Client: My target is a DUF2634 domain-containing protein from Harryflintia acetispora, possibly just one domain of it: MDSKLKNGDHARDARGLSIPLDADGLLIQNAMIRLMVKKGSFPLNRELGSLLWRLPRDTAGANALVSGYVQEALGPLRGVQVDGASCAYAGDRLTVHVSLTLRESKKTVELGVAL

The starting design is a 71-residue minibinder: MSNKSKEELIAELRELIAEIERKIAKSDTTSPTIELHVLIVAFELETQGEKLSKKTLEKMIKFIKKLLKEV

This is the structural model for those sequences.
């Protein structure tokens, strides 16, 4: 529909606000929000979000905790199943990789969240 | 407190979201936290819209107005 949207006047399509999303797209965007928001930081719903910013900065420690933190963040989202999670550095940034199955469509999805 | 209808509150919130998104787009210094909070409100309005109570819509409007002062 609005294929010209960018971070300027047309930024809504990439962020999912001005483009109709199908059910799968809404689930994926909901999952990304829940992973990226610092739990407690959103005053209108302090339960929304994740504890991923609390992951230890060493790769082994982070990988020991990341699956539990991801499952906690996505647990309220009934339409997804968490298949796995891991993290690794890309440069100086710790990146969390999450594998999901969308329960209705049975499609698998890979998400990446940079911390 | 507003005596606006739910439809009027939804329209007002949509206008406020559009306004703050335009300001964010013009700014190189907006906090990622603000961008994400705006995204959450816009997402909730898109996905739940008419299911949101008037009280919730009023809280969202107040929240976006507060964020507008920060961008």
């Amino acid at each position: 529909m609005d294929s010209k949207l960018k971070n300027g006047d047309h930024a809504r399509d990439a962020r999912g606000l001005s483009i109709p999303l199908d059910a799968d797209g809404l689930l994926i965007q909901n999952a990304m929000i829940r992973l990226m928001v610092k739990k407690g930081s959103f005053p209108l719903n302090r339960e929304l979000g994740s504890l991923l910013w609390r992951l230890p900065r060493d790769t082994a420690g982070a990988n020991a905790l990341v699956s539990g933190y991801v499952q906690e963040a996505l647990g309220p989202l009934r339409g997804v199943q968490v298949d796995g999670a891991s993290c690794a550095y890309a440069g100086d940034r710790l990146t969390v990789h999450v594998s999901l199955t969308l329960r209705e469509s049975k499609k698998t999805v890979e998400l990446g969240v940079a911390l | 407190m507003s005596n606006k209808s739910k439809e009027e509150l939804i329209a007002e919130l949509r206008e406020l979201i559009a306004e703050i998104e335009r300001k964010i787009a013009k700014s190189d210094t907006t906090s990622p936290t603000i961008e994400l909070h705006v995204l959450i409100v816009a997402f909730e309005l898109e996905t739940q819209g008419e299911k949101l109570s008037k009280k919730t819509l009023e809280k969202m409007i107040k929240f976006i107005k507060k964020l507008l002062k920060e961008v």

Where do they meet?

Consultant: The binder's second helix lies across target Leu17, a helical surface that includes Leu26, Gln29, Asn30 and Ile33, and loop residue Phe42. Its third helix covers target Phe42, Pro43 and Leu44, and its first forms a salt bridge to target Arg12. All structures and binding effects here are computed estimates, untested by experiment. Each mutant is compared with the parent sequence, meaning the best design so far.

Client: Binder Phe63, in the third helix, rests on target Phe42, Pro43 and Leu44. Does Phe63Ile bind more tightly or more loosely?

Consultant: Far more loosely, by prediction. The mutant has no reliable bound arrangement. Isoleucine is still hydrophobic, so the likely loss is the broad, flat ring that spans those loop residues.

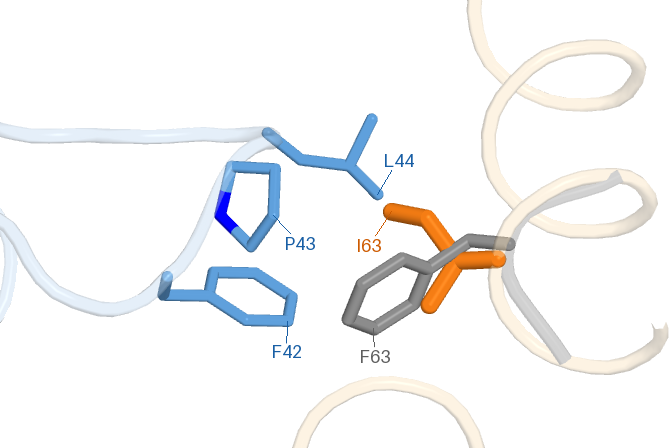
Phe63Ile beside target Phe42, Pro43 and Leu44, with the old side chain gray, the new one orange and target residues blue. Throughout, dashed lines are the polar contacts of just the one model drawn; the text counts only contacts that most of the models share.

Client: Binder Val41, in the second helix, also touches target Phe42. Does Val41Thr+Phe63Val make the binder stick better?

Consultant: No, predicted binding is much worse, with no convincing complex. Adding a hydroxyl beside target Phe42 and removing the ring could each hurt, but their effects cannot be separated here.

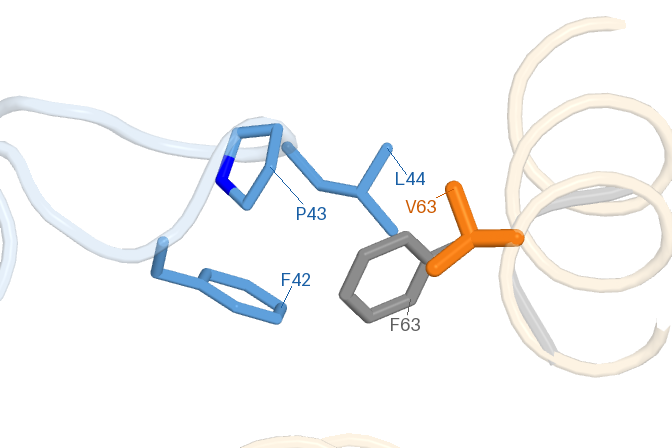
Phe63Val overlaid on the parent's pose, with target Phe42, Pro43 and Leu44.

Client: Binder His37 hydrogen-bonds to the backbone of target Ser41 and leans on target Phe42. Does His37Val weaken or strengthen the grip?

Consultant: It weakens the predicted grip sharply, leaving the binder's placement uncertain. Valine has neither a hydrogen-bonding group nor a ring, so it probably fails at both jobs.

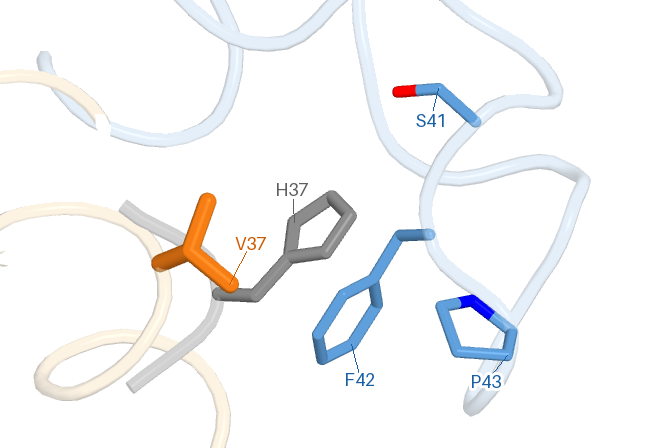
His37Val with target Ser41, Phe42 and Pro43.

Client: Binder Leu39 and Ala42, on the second helix, both contact target Leu17. Is binding better after Leu39Ile+Ala42Ile, or not?

Consultant: It is predicted to be worse. The binder shifts, Ile39 meets target Gly16, and Ile42 only grazes target Leu17 and Ser18. Side chains that branch near the backbone may fit awkwardly here, though either mutation could be responsible.

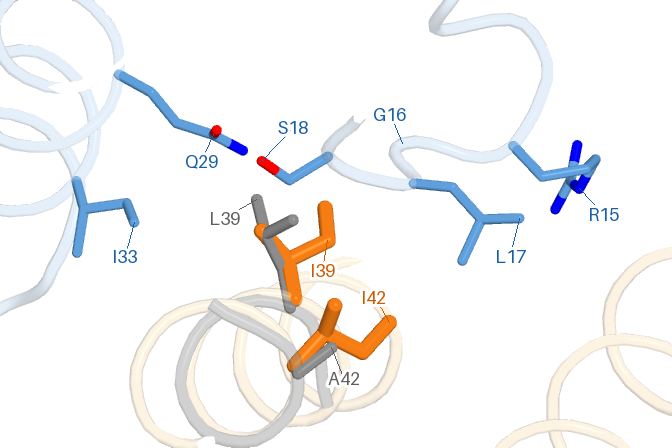
Leu39Ile+Ala42Ile among target Arg15, Gly16, Leu17, Ser18, Gln29 and Ile33.

Client: Binder Glu46, further along that helix, just brushes target Leu17 and Ile19. Would Glu46Phe make a poorer binder?

Consultant: No, it is expected to be about as good as before. Phe46 settles against target Ile19 and Leu26, but extra hydrophobic contact alone does not seem to pay here.

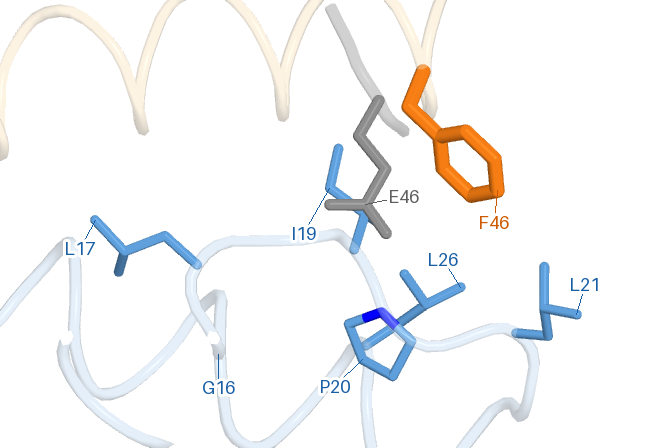
Glu46Phe near target Leu17, Ile19, Pro20, Leu21 and Leu26.

Client: Binder Ala18, in the first helix, has no lasting contact with the target. How does Ala18Tyr stack up against the parent sequence?

Consultant: Roughly level in predicted binding. Tyr18 reaches target Arg12, but the binder moves and its Ile40 loses target Ile33, so gain and loss may cancel. The starting design remains the parent sequence.

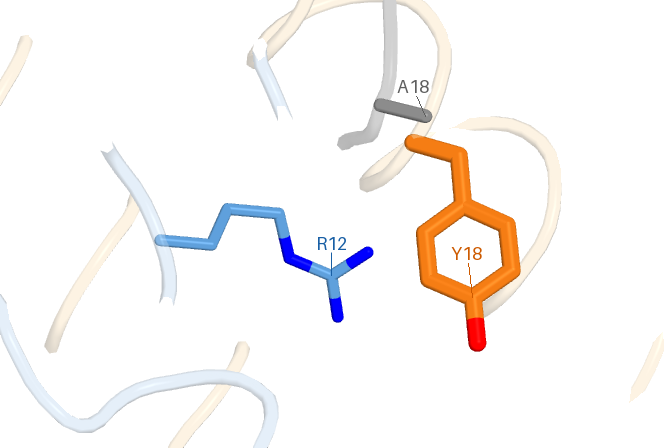
Ala18Tyr with target Arg12.

Client: Back to binder Glu46, at the edge of target Leu17 and Ile19. Does Glu46His bind more tightly or more loosely?

Consultant: Far more tightly in the prediction, and it becomes the parent sequence. His46 lies against target Ile19. Phenylalanine also removes the charge and reaches that residue without benefit, so histidine's smaller, polar ring may matter. The contacts alone do not explain so large a gain.

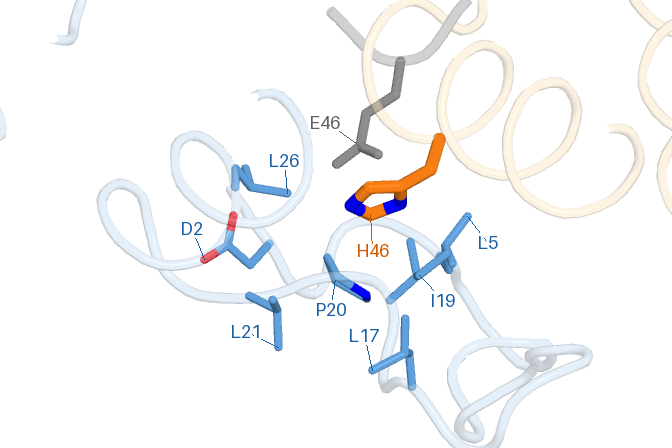
Glu46His with nearby target residues, including Leu17, Ile19, Pro20, Leu21 and Leu26.

Client: Binder Phe43, in the second helix, sits against target Leu26, Gln29, Asn30 and Ile33. Does Phe43His make the binder stick better?

Consultant: Yes, predicted binding improves, and the mutation is kept. His43 retains those contacts and adds hydrogen bonds to target Gln29 and Asn30. A ring with nitrogens plausibly suits this mix of hydrocarbon and amide side chains. Binder Glu21 also gains packing on target Leu17, and binder His46 on target Leu26.

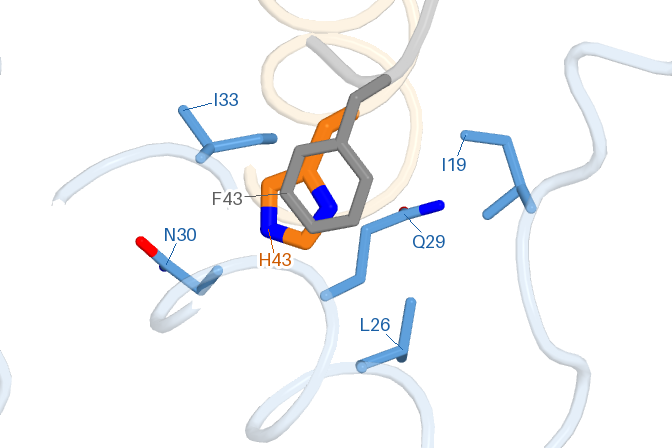
Phe43His with target Ile19, Leu26, Gln29, Asn30 and Ile33.

Client: So binder Glu21, in the first helix, now rests on target Leu17. Does Glu21Lys weaken or strengthen the grip?

Consultant: Neither, as the computed grip is essentially unchanged. Lys21 keeps that contact and hydrogen-bonds to the same leucine's backbone. The sign of the charge seems to matter little, and Glu21 stays.

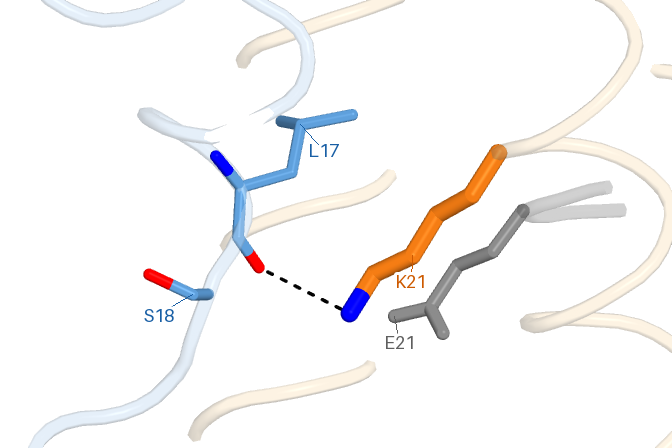
Glu21Lys with target Leu17 and Ser18.

Client: With binder Glu21 on target Leu17 and binder Phe63 on the target's Phe42 loop, is binding better after Glu21Tyr+Phe63Gln, or not?

Consultant: It is predicted to be far worse, and no trustworthy complex emerges. Losing the ring at 63 could be enough, as with Phe63Ile, but Tyr21 may contribute.

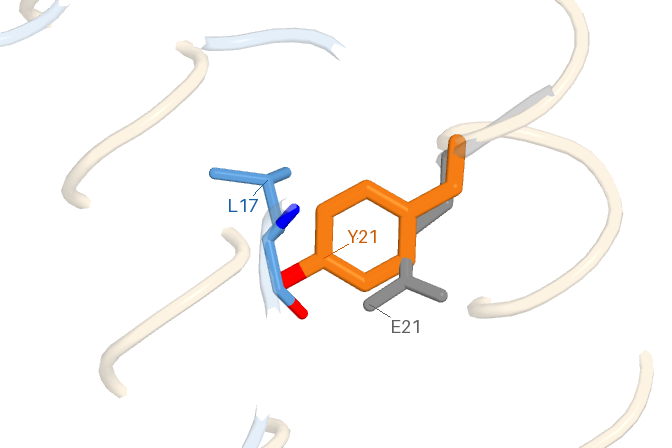
Glu21Tyr overlaid on the parent's pose, with target Leu17.

Client: Binder Ala42 now only skims target Ile19. Would Ala42Phe make a poorer binder?

Consultant: Yes, a poorer one by prediction. The new ring reaches target Ser18, while binder His46 loses target Ile19. The extra bulk probably disrupts a more useful neighboring contact.

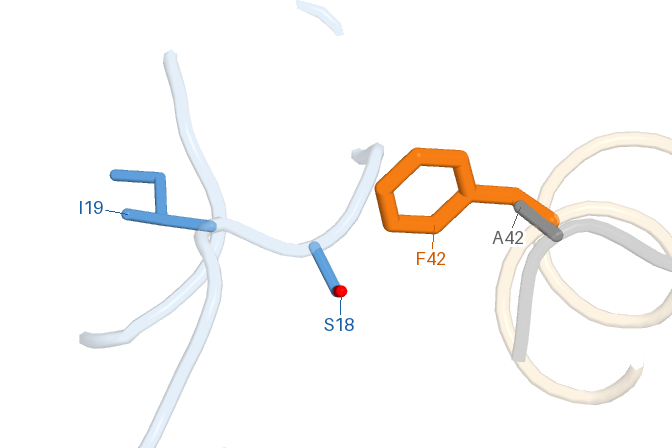
Ala42Phe with target Ser18 and Ile19.

Client: Binder Glu21 and second-helix Val38 both press on target Leu17. How does Glu21Ile+Val38Tyr stack up?

Consultant: Far behind the parent sequence in modeled binding. The binder changes position, Ile21 has no persistent target contact, and Tyr38 hardly reaches target Leu17. Tyrosine may be too bulky, or isoleucine too short, and this pair cannot tell us which.

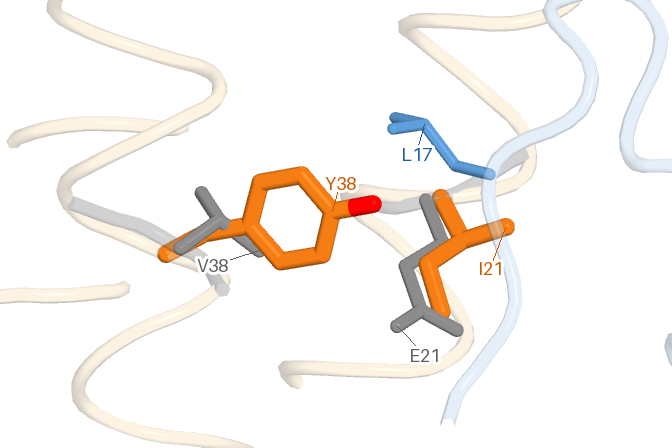
Glu21Ile+Val38Tyr with target Leu17, the old binder overlaid on the new pose.

Client: Binder Leu39 now contacts target Ile33. Does Leu39Ile alone bind more tightly or more loosely?

Consultant: More loosely, according to the prediction. Ile39 still meets target Ile33, but the binder shifts. Both mutants containing it move and fare worse, suggesting that leucine's shape matters beyond its hydrophobicity.

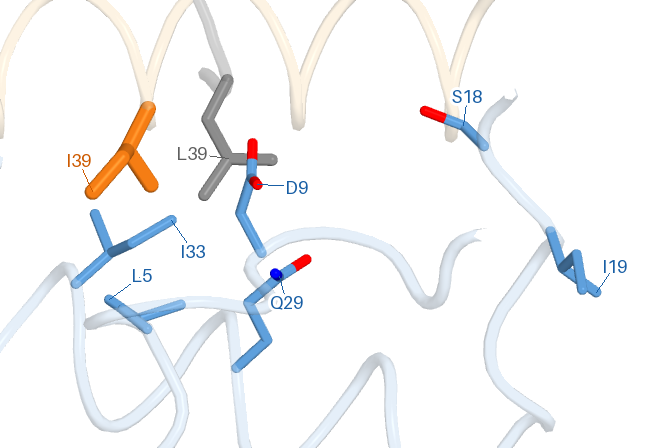
Leu39Ile with surrounding target residues, including Ile19, Gln29 and Ile33.

Client: Binder Val41 still sits against target Phe42. Does Val41Ala make the binder stick better?

Consultant: No, expected binding is much worse, with no dependable placement. Alanine favors helices, but lacks the methyl groups that probably hold valine against the target's ring. The threonine mutant is consistent with a need for nonpolar bulk here, although it also changes position 63.

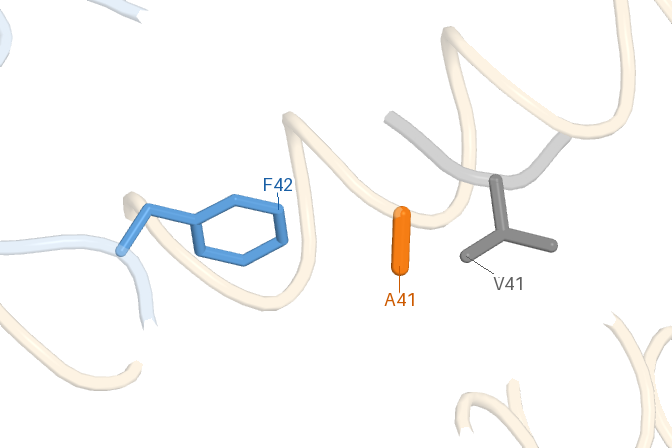
Val41Ala with target Phe42.

Client: On the second helix, binder Glu35 grazes target Leu17 and binder Val38 rests on it. Does Glu35Asn+Val38Ile weaken or strengthen the grip?

Consultant: Neither, in the prediction, so the parent sequence stands. Asn35 brushes target Arg15 and Ile38 only skims target Leu17. Binder Leu39 picks up that leucine, perhaps compensating.

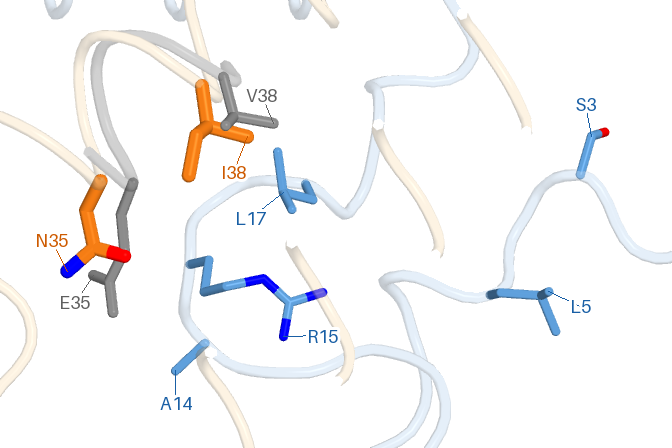
Glu35Asn+Val38Ile near target Ala14, Arg15 and Leu17.

Client: Binder Ile40, mid-helix, nestles among target Ile33, Val37, Phe42 and Leu48, while binder Glu35 has its light touch on target Leu17. Is binding better after Glu35Lys+Ile40Thr, or not?

Consultant: Better, by prediction, and both mutations carry forward. The binder shifts, Thr40 keeps target Ile33 and Phe42, and Lys35 finds no regular partner. Fewer contacts hardly explain a gain. The smaller threonine might let the helix seat differently, or the charge reversal might help, but neither is isolated.

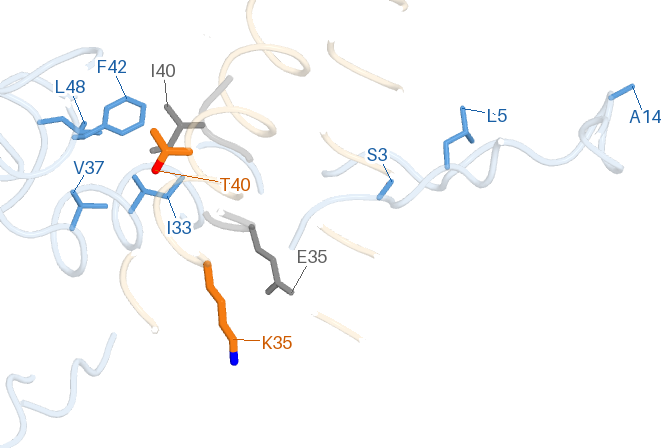
Glu35Lys+Ile40Thr with target residues including Ile33, Val37, Phe42 and Leu48.

Client: Binder Pro32, early in the second helix, has no stable target contact, and binder Phe63 still covers target Phe42, Pro43 and Leu44. Would Pro32Arg+Phe63Tyr make a poorer binder?

Consultant: No, a better one in the prediction, so both are kept. The binder moves again, with Tyr63 preserving the loop contacts, presumably because it retains the ring. Arg32 hydrogen-bonds to the backbone of target Ala114, despite sitting near the like charge of target Arg93. Either mutation could account for the gain.

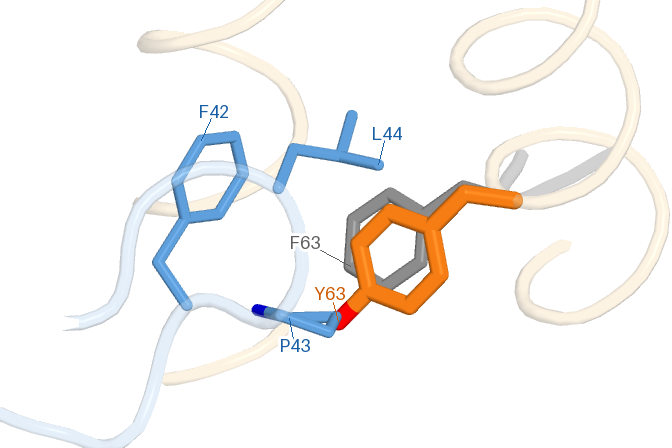
Phe63Tyr with target Phe42, Pro43 and Leu44.

Client: Which design is best overall?

Consultant: That one, which carries Pro32Arg+Glu35Lys+Ile40Thr+Phe43His+Glu46His+Phe63Tyr. It has a confidently modeled interface and is predicted to bind far better than the start.

Its sequence is: MSNKSKEELIAELRELIAEIERKIAKSDTTSRTIKLHVLTVAHELHTQGEKLSKKTLEKMIKYIKKLLKEV

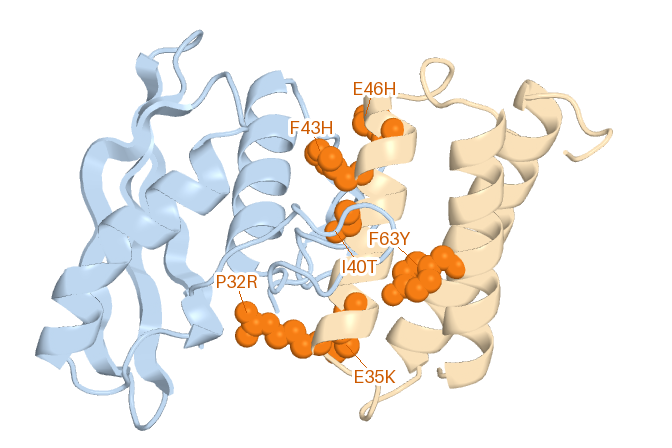
The final complex, with the target pale blue, the binder pale orange and side chains that differ from the start as orange spheres.

Client: What does this target want from a binder?

Consultant: The predictions favor a close fit around the target's Phe42 loop. That means an aromatic ring at binder position 63, valine's nonpolar bulk at 41, and histidine at 37 to pack there and hydrogen-bond to target Ser41. Binder Leu36 on target Met36 and Val37, and binder Met60 on target Leu44, flank this patch, though neither is varied.

Around target Leu26, Gln29 and Asn30, the predictions prefer polar rings to phenylalanine. In the final model, binder His43 keeps its hydrogen bond to target Gln29, and binder His46 lies against target Asp9 and Leu26. Binder Arg32, Lys35, Thr40 and Tyr63 are favored only as the pairs in which they appear.

They argue against losing the ring at binder position 63, shrinking Val41, swapping His37 for valine, putting isoleucine at 39 or adding bulk at 42. New contacts from the first helix, through Tyr18 or Lys21, bring no predicted benefit, so shape and matching polarity appear to count for more than simply touching more of the target.